The target was a bacterial nucleotidyltransferase family protein, or possibly one domain of it: MNLNADLKEFLGLLNSRGVDYVIVGAHCLAFHGRPRYTGDLDILISPTPDNAAKIAKLVVAFGFEEVSEEDFLERDQLIQLGRAPYRIDLLTGLLGVETKEALATKVHATLEDIPVPMLSKRLLIKNKAAVGRPQDLADLETLKDQ

The starting binder was an antibody Fv: VH: DVQLQESGPSLVKPSQTLSLTCSVTGDVERVEFWSWIRKFPGNRLEYMGYVSFSGDTYYNPSLKSRISITRDTSKNQYYLDLNSVTTEDTATYYCANKFLRYWGQGTLVTVSA VL: DIVLTQSPATLSVTPGNSVSLSCRASQSVYAYLHWYQQKSHESPRLLIKFADSLMSGIPSRFSGSGSGTDFTLSINSVETEDFGMYFCQQSFDYPYTFGGGTKLEIK

Folding the sequences together gives this model.
């Protein structure tokens, strides 16, 4: 698992500021299934007023000033910070998954010794099934063999 | 807006410790990571290191164990200590946030006998 | 350390003409390359982040391009206020490193 120092610091801020979030995407797939390389960080966040205020402040404090609280209040949005290979994707929704359920059923994990909540395996399977692209269906077969 | 301001001595003798303070005013919540950068005569810039909101540090290996960056969050102040200085440490010193968006105005420190 | 090589060291231009400044990295920094302007007795001012993203408040005559190892800062129709030093800086890996600078001066 390859996180650069900036991504680790970002996770530290999320935790220290009490942001309500869950890790999704490739890091979550690696946790529940087969490890594979990824530098990008995909994070599902609660689009509540309190959470949006926390996220907007910490994103600015981290150095990304193009965002506002309103950007995090809209459902089903993708807010991208930085560039590949160390991009941070902040999502306010996942296809096939209710955001409240995702945040209520977090699985406790770590990324490079940083405690993080992960999307549950069950909901990762639902998301992959709903997206349904060839890679997602391949990922489903890997997860089911567990 | 946020403002950063360096303060400290402008002249330091060889073998002494260079100690600088960065004071942050205004919207201090915009700065959670504090970096020190220096510019040598001849326009060469060097990233020295940072201290994070949690007190974690990164130091440029070129400075080895000579450097210490610390913070006092109750004062919104951040400190650079550079030990055992030589004339090669003569430079303009800047404080900045982690991604070098906000900079102080810089302070020239001369190391001479 | 990732070495950034800027060229030319000095660029003389008549106001109104356009220029391009080069920065080459010793290894790929992907898009983690940023451009600064520094005028005499001032601190550096961030112009462009992530190779091509213009900072708010920076005139649109500034633009950036490139990825990997080769990067360009372009200034269309140079104005008298644009003269000064320009530095590139990479944030792909620690320590962050800077180029040696390009001095833009009046011809």
């Amino acid at each position: 698992m390859n996180l650069n120092a900036d991504l680790k610091e970002f996770l530290g801020l999320l935790n220290s500021r009490g942001v309500d979030y869950v890790i999704v995407g490739a890091h979550c797939l690696a946790f529940h299934g087969r490890p594979r390389y990824t530098g990008d960080l995909d994070i599902l966040i609660s689009p509540t007023p309190d959470n949006a205020a926390k996220i907007a402040k910490l994103v600015v404090a981290f150095g990304f000033e193009e965002v506002s609280e309103e950007d995090f209040l809209e459902r089903d949005q993708l807010i991208q910070l930085g560039r590949a290979p160390y991009r941070i994707d902040l999502l306010t929704g996942l296809l096939g998954v209710e955001t409240k359920e995702a945040l209520a059923t977090k699985v406790h994990a770590t990324l490079e010794d940083i405690p993080v909540p992960m999307l549950s395996k069950r909901l990762l399977i639902k998301n992959k099934a709903a997206v349904g692209r060839p890679q997602d269906l391949a990922d489903l077969e890997t997860l089911k063999d567990q | 807006d946020v403002q950063l301001q360096e303060s400290g001595p402008s002249l330091v003798k060889p073998s002494q410790t260079l100690s600088l303070t960065c004071s942050v005013t205004g919207d201090v919540e915009r700065v959670e990571f504090w970096s020190w950068i220096r510019k040598f005569p001849g326009n060469r810039l060097e990233y020295m290191g940072y201290v994070s909101f949690s007190g974690d540090t990164y130091y440029n290996p070129s400075l080895k164990s000579r450097i210490s960056i610390t913070r006092d969050t109750s004062k919104n102040q951040y400190y650079l200590d550079l030990n055992s200085v030589t004339t090669e440490d003569t430079a303009t010193y800047y404080c900045a946030n982690k991604f070098l968006r906000y900079w102080g105005q810089g302070t020239l420190v001369t190391v001479s006998a | 350390d990732i070495v950034l090589t800027q060229s030319p060291a000095t660029l003389s231009v008549t106001p109104g003409n356009s220029v391009s400044l080069s920065c080459r990295a010793s290894q790929s920094v992907y898009a983690y390359l940023h451009w600064y302007q520094q005028k005499s007795h001032e601190s550096p001012r961030l112009l462009i982040k992530f190779a091509d993203s213009l900072m708010s408040g920076i005139p649109s005559r500034f633009s950036g391009s490139g990825s990997g190892t080769d990067f360009t800062l372009s200034i269309n129709s140079v104005e008298t206020e644009d003269f000064g030093m320009y530095f590139c800086q990479q944030s792909f890996d620690y320590p962050y490193t800077f180029g040696g600078g390009t001095k833009l001066e009046i011809k």

Numbering runs sequentially along each chain rather than by an antibody scheme. Binder residues are marked heavy or light, and all others are the target's. Structures and outcomes alike were computed, with binding judged from predicted interfaces rather than measured.

The site combined acidic helix residues (Asp6, Glu9), a hydrophobic patch (Leu13, Ala61, Phe62), an acidic loop (Glu65, Glu66) and a loop spanning Gly82 to Tyr86. The heavy chain covered mainly the first three, and the light chain the last. Each candidate was built from and compared with the reference, the best design so far.

## Candidate 1

Heavy p.Phe53Leu replaced a ring lying against Gly12, Leu13 and Ser16, heavy p.Tyr102Asn a hydrogen-bond partner of Glu65, and light p.Phe92Met a ring against Pro85 and Tyr86. What these substitutions did, basically, was sharply reduce predicted binding. No reliable pose emerged, so lost aromatic packing was only a possible cause.

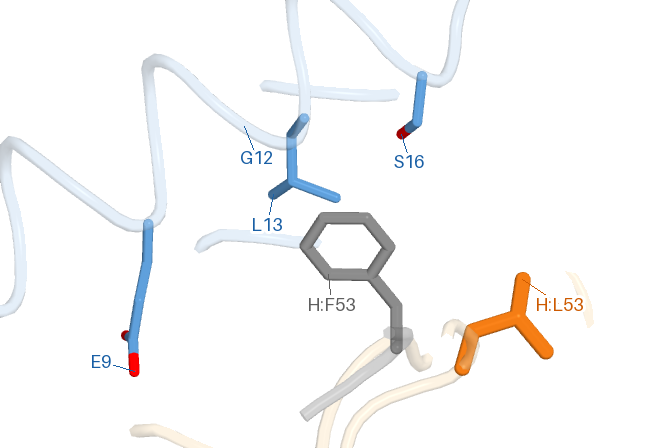
Heavy p.Phe53Leu near Gly12, Leu13 and Ser16, with the old side chain gray, the new one orange and target residues blue. Only one of the repeated predictions is pictured each time, with dashes for its possible hydrogen bonds; the text counts only contacts that most of the models share.

## Candidate 2

Heavy p.Ser52His enlarged a residue that grazed Glu9, and light p.Ser53Gln lengthened one hydrogen-bonded to Arg83. As a result, predicted affinity fell steeply. The antibody could not be placed with confidence; perhaps one of these positions lacked room for a larger side chain.

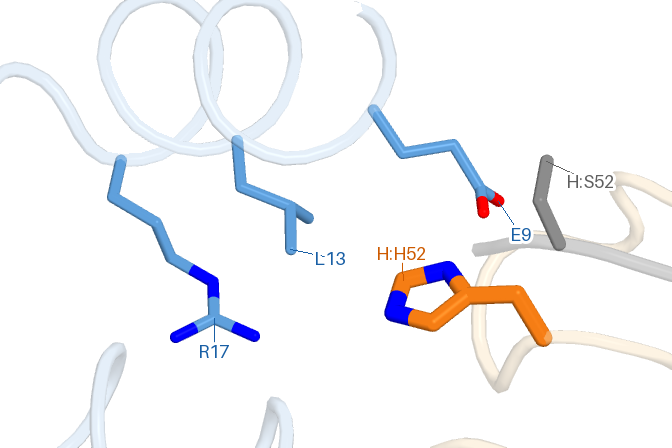
Heavy p.Ser52His with Glu9, Leu13 and Arg17.

## Candidate 3

Heavy p.Val31Ile changed a residue with no steady target contact, while light p.Tyr30Asp and light p.Ala31Gly changed residues resting on Pro85 and Arg83, respectively. In predicted binding, this variant badly underperformed the reference. Its pose was uncertain, but both light substitutions removed nonpolar surface that may have supported the loop.

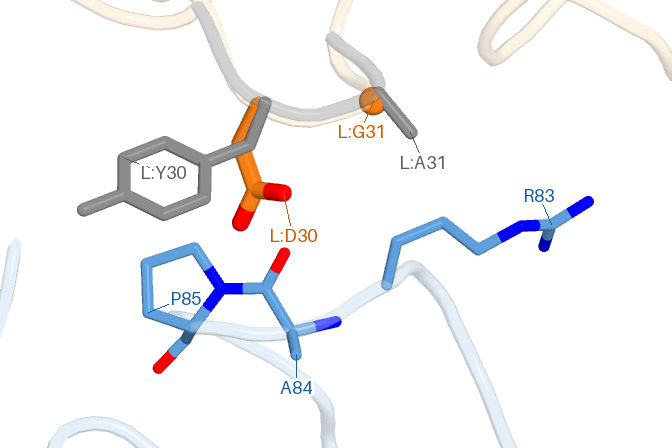
Light p.Tyr30Asp and light p.Ala31Gly, laid onto the earlier pose, with Arg83, Ala84 and Pro85.

## Candidate 4

Heavy p.Lys98Arg altered the salt-bridge partner of Asp6, and heavy p.Tyr102Val the hydrogen-bond partner of Glu65. Light p.Tyr32Val replaced a tyrosine that lay against Arg83 and Tyr86 and hydrogen-bonded to their backbone. With these changes, binding was expected to drop far below the reference. No dependable pose showed which mattered most.

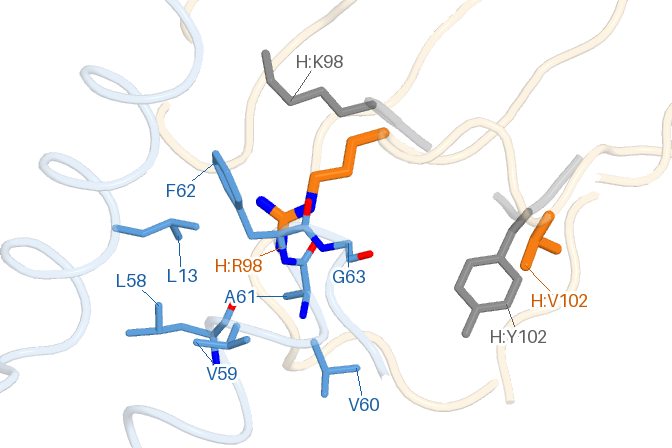
Heavy p.Lys98Arg and heavy p.Tyr102Val, laid onto the earlier pose, with Leu13 and Leu58 through Gly63.

## Candidate 5

Heavy p.Glu32Ile replaced a residue that touched Ala61 and formed a salt bridge with Arg17. Light p.Tyr32Phe removed the hydroxyl from the ring beside Arg83 and Tyr86. The prediction was that, if tested, this pair should come out about level with the reference, which was kept.

Heavy Ile32 met Leu13 and Ala61, light Phe32 retained its packing without the hydrogen bonds, and heavy Tyr102 stopped leaning on Glu65. New hydrophobic contact may have offset the polar losses.

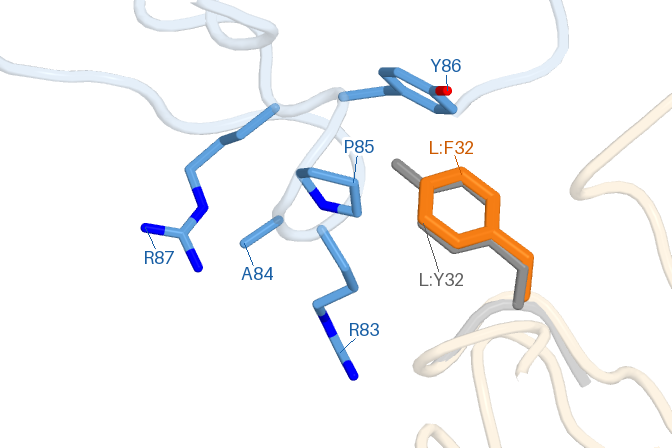
Light p.Tyr32Phe beside Arg83 through Arg87.

## Candidate 6

Heavy p.Glu32Gly removed the side chain paired with Arg17, and light p.Tyr32Gln exchanged the ring against Arg83 and Tyr86 for an amide. By the model's reckoning, this variant was a stronger binder, and it became the reference.

Heavy Gly32 made a backbone-to-backbone hydrogen bond with Ala61, while light Gln32 bonded to the backbone of Arg83 and Ala84. Light Phe92 gained a backbone hydrogen bond to Tyr86, although heavy Tyr50 lost its bond to Glu9 and heavy Phe53 left Gly12. Glycine may have allowed a closer main-chain approach, but neither substitution was tried alone.

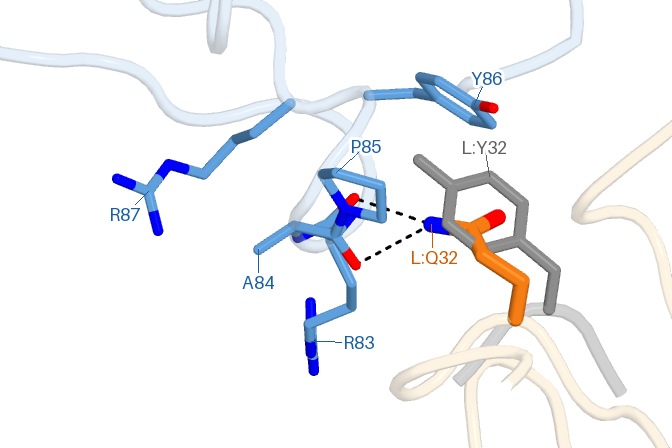
Light p.Tyr32Gln with Arg83, Ala84 and Tyr86.

## Candidate 7

Heavy p.Phe99Leu replaced a ring nestled against Phe62, Gly63 and Phe64, and light p.Tyr30Met one against Pro85. What the pair did was greatly weaken modelled binding. No trustworthy pose resulted; possibly aliphatic side chains fitted these surfaces less well than flat rings.

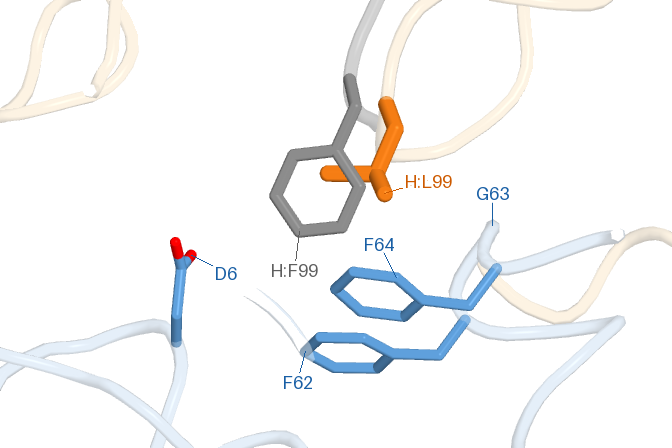
Heavy p.Phe99Leu with Asp6, Phe62, Gly63 and Phe64.

## Candidate 8

Heavy p.Lys98Arg changed the lysine contacting Asp6 and Phe62, light p.Tyr30Asp the ring on Pro85, and light p.Gln32Tyr the amide bonded to Arg83 and Ala84. Computed affinity decreased heavily as a result. The pose was unresolved, though the first two substitutions had each appeared in an earlier large loss.

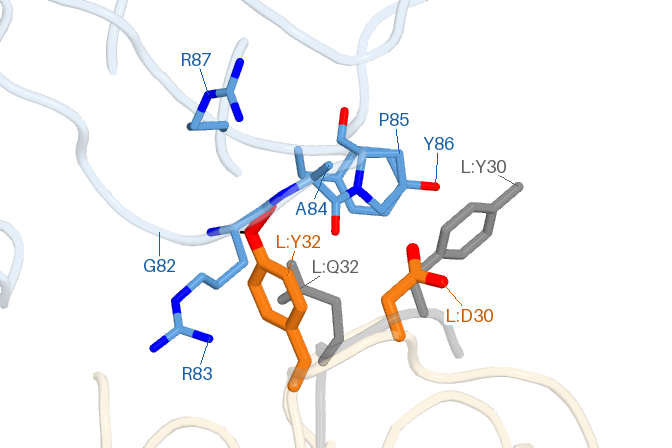
Light p.Gln32Tyr and light p.Tyr30Asp along Gly82 through Arg87.

## Candidate 9

Heavy p.Val31Tyr enlarged a residue brushing Ala61, light p.Tyr30Met replaced the ring on Pro85, and light p.Tyr94Phe removed a hydrogen-bond donor to Asp6. The variant's predicted binding fell far short of the reference. Without a credible pose, losing either light-chain contact remained a plausible explanation.

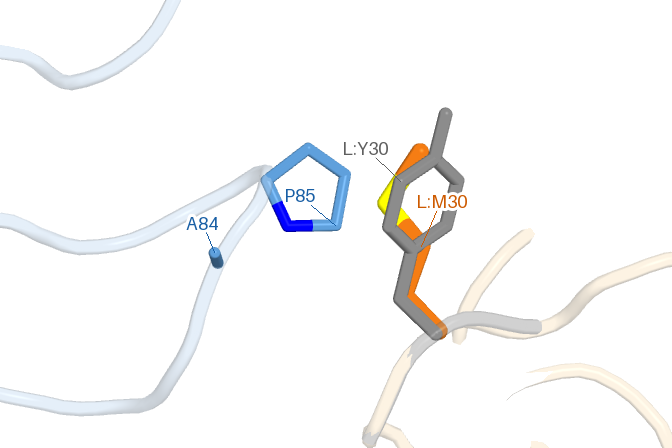
Light p.Tyr30Met, laid onto the earlier pose, with Ala84 and Pro85.

## Candidate 10

Heavy p.Gly32Lys added a side chain where the backbone bonded to Ala61, and heavy p.Arg101Val removed the charge paired with Glu65. Once both were included, binding was expected to decrease greatly relative to the reference.

Heavy Lys32 touched Ala61 without the backbone bond, and heavy Val101 hardly reached Glu65. Hydrogen bonds from heavy Ser52 to Glu9 and light Phe92 to Tyr86 also disappeared. These polar losses probably contributed.

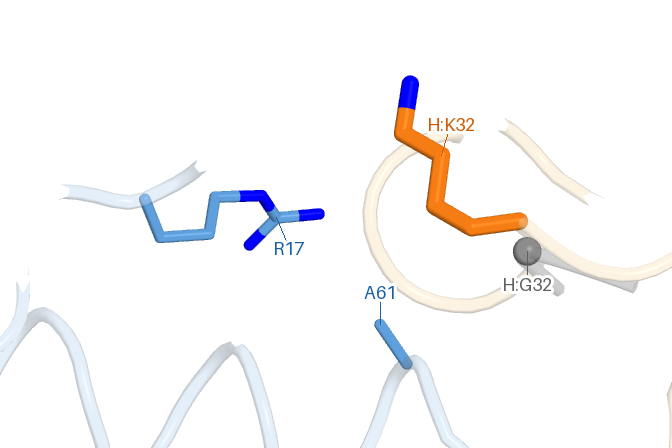
Heavy p.Gly32Lys with Arg17 and Ala61.

## Candidate 11

Light p.Ala31Ser changed a contact with Arg83, light p.Phe92Ser removed the ring against Pro85 and Tyr86, and light p.Tyr94Arg replaced a hydrogen-bond partner of Asp6. In a test, this candidate was predicted to come out ahead, and it became the reference.

Both serines only skimmed the target, but light Arg94 lay against Ala5 and formed a salt bridge with Glu9. Heavy Tyr50 replaced heavy Ser52 in bonding to Glu9, heavy Asp56 no longer sat close to that like charge, and heavy Phe53 gained a backbone hydrogen bond to Arg17. Better charge matching was a likely reason, although the arginine was never tried alone.

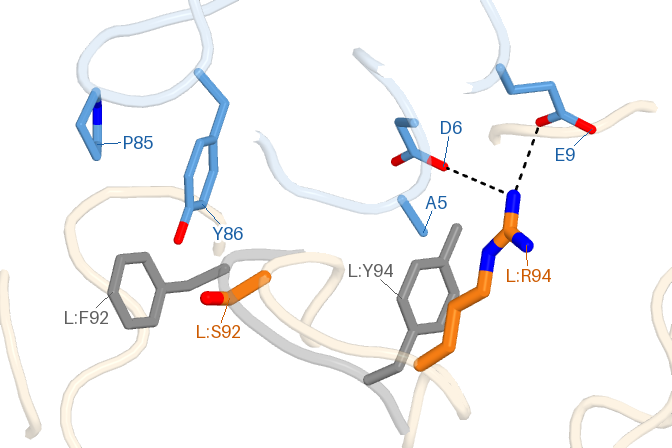
Light p.Tyr94Arg and light p.Phe92Ser with Ala5, Asp6, Glu9, Pro85 and Tyr86.

## Candidate 12

Light p.Ser31Ala reverted a residue grazing Arg83 and Ala84, and light p.Gln32Tyr one that bonded to their backbone and touched Tyr86. The model reckoned this variant about as good a binder as the reference, which stayed.

Light Ala31 and light Tyr32 recovered their original contacts. Tyrosine and glutamine apparently offered comparable ways to hold this loop's backbone.

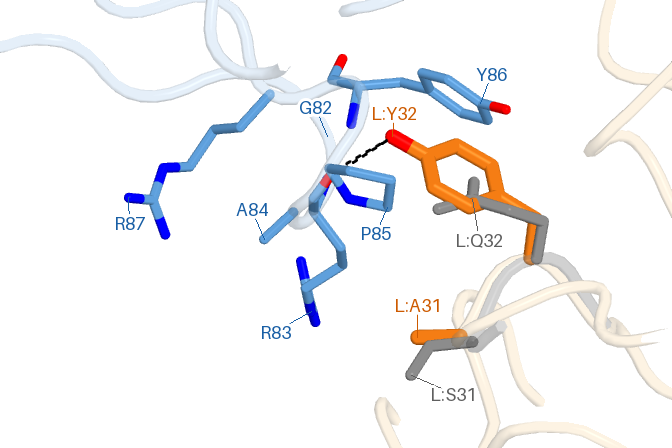
Light p.Gln32Tyr and light p.Ser31Ala beside Gly82 through Arg87.

## Candidate 13

Heavy p.Arg30Asn removed a salt-bridge partner of Glu65, and heavy p.Ser54Thr added a methyl to a residue just reaching Leu13 and Arg17. As a result, predicted affinity increased, and both were carried forward.

Heavy Asn30 settled against Val60, while heavy Thr54 only brushed Leu13. Heavy Phe53 lost its bond to Arg17 but reached Leu58, and light Tyr96 gained packing against Asp6. Heavy Arg101 and heavy Tyr102 switched from Glu65 to Glu66. The gain may therefore have come from a broader resettling of the interface.

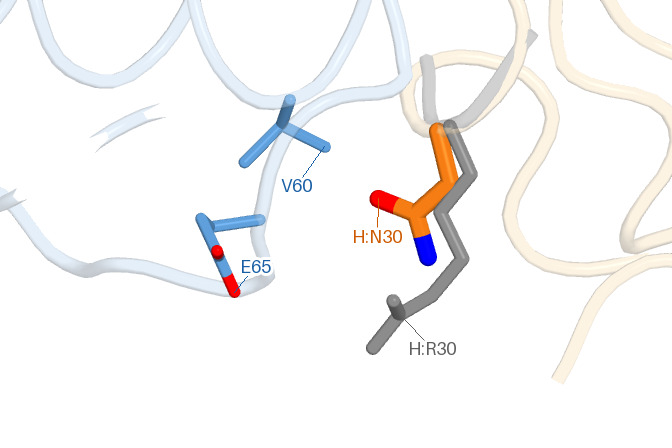
Heavy p.Arg30Asn with Val60 and Glu65.

## Candidate 14

Heavy p.Asn30Phe enlarged the residue on Val60, and light p.Tyr30Ile replaced the ring spanning Pro85 and Tyr86. The variant's modelled binding trailed the reference by a wide margin.

Heavy Phe30 still met Val60, but light Ile30 reached only Pro85. The contacts of heavy Phe53 with Leu58 and light Tyr96's packing against Asp6 were lost, as was a backbone hydrogen bond between light Ser92 and Asn4. Either substitution could have disturbed the fit.

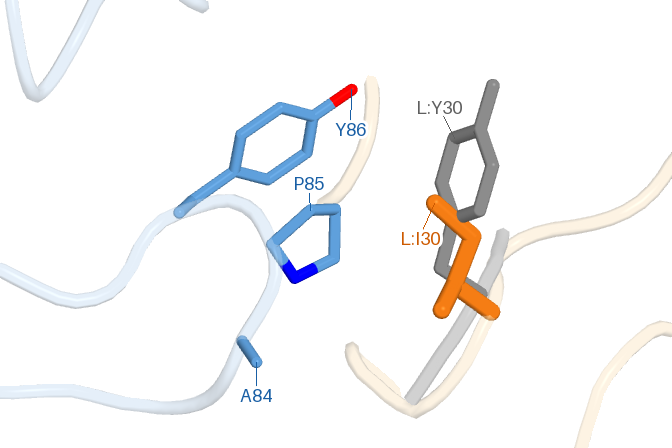
Light p.Tyr30Ile with Ala84, Pro85 and Tyr86.

## The final design

Candidate 13 was the best overall, with a confidently modelled interface and predicted binding far better than the start. It carried heavy p.Arg30Asn, p.Glu32Gly and p.Ser54Thr, and light p.Ala31Ser, p.Tyr32Gln, p.Phe92Ser and p.Tyr94Arg.

Its sequence was: VH: DVQLQESGPSLVKPSQTLSLTCSVTGDVENVGFWSWIRKFPGNRLEYMGYVSFTGDTYYNPSLKSRISITRDTSKNQYYLDLNSVTTEDTATYYCANKFLRYWGQGTLVTVSA VL: DIVLTQSPATLSVTPGNSVSLSCRASQSVYSQLHWYQQKSHESPRLLIKFADSLMSGIPSRFSGSGSGTDFTLSINSVETEDFGMYFCQQSSDRPYTFGGGTKLEIK

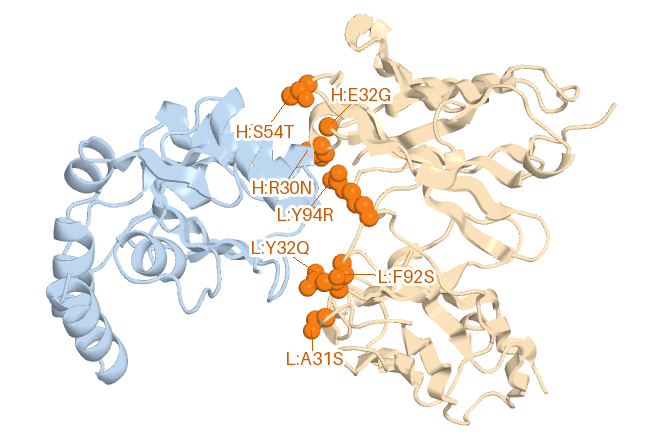
The final complex, with the target pale blue, the binder pale orange and side chains differing from the start as orange spheres.

The predictions favored positive side chains at heavy 98 and light 94 facing Asp6 and Glu9, supported by hydrogen bonds from heavy Tyr50 and light Tyr96. Aromatic rings at heavy 33, 53 and 99 covered the hydrophobic patch, with glycine at heavy 32 against Ala61 and a compact asparagine at heavy 30 against Val60. Heavy Arg101 and heavy Tyr102 served the acidic loop. On the other loop, the favored arrangement put light Tyr30 against Pro85 and Tyr86, glutamine or tyrosine at light 32 along the backbone, and light Phe50, Asp52 and Ser53 around the target's Arg83.

The predictions argued most consistently against replacing light Tyr30, since every candidate that did so fared far worse. Large losses also accompanied leucine at heavy 53 or 99, arginine at heavy 98, replacement of heavy Arg101 or heavy Tyr102, and bulkier residues at heavy 52 and light 53. Because substitutions always came in groups, these preferences were inferences from combinations.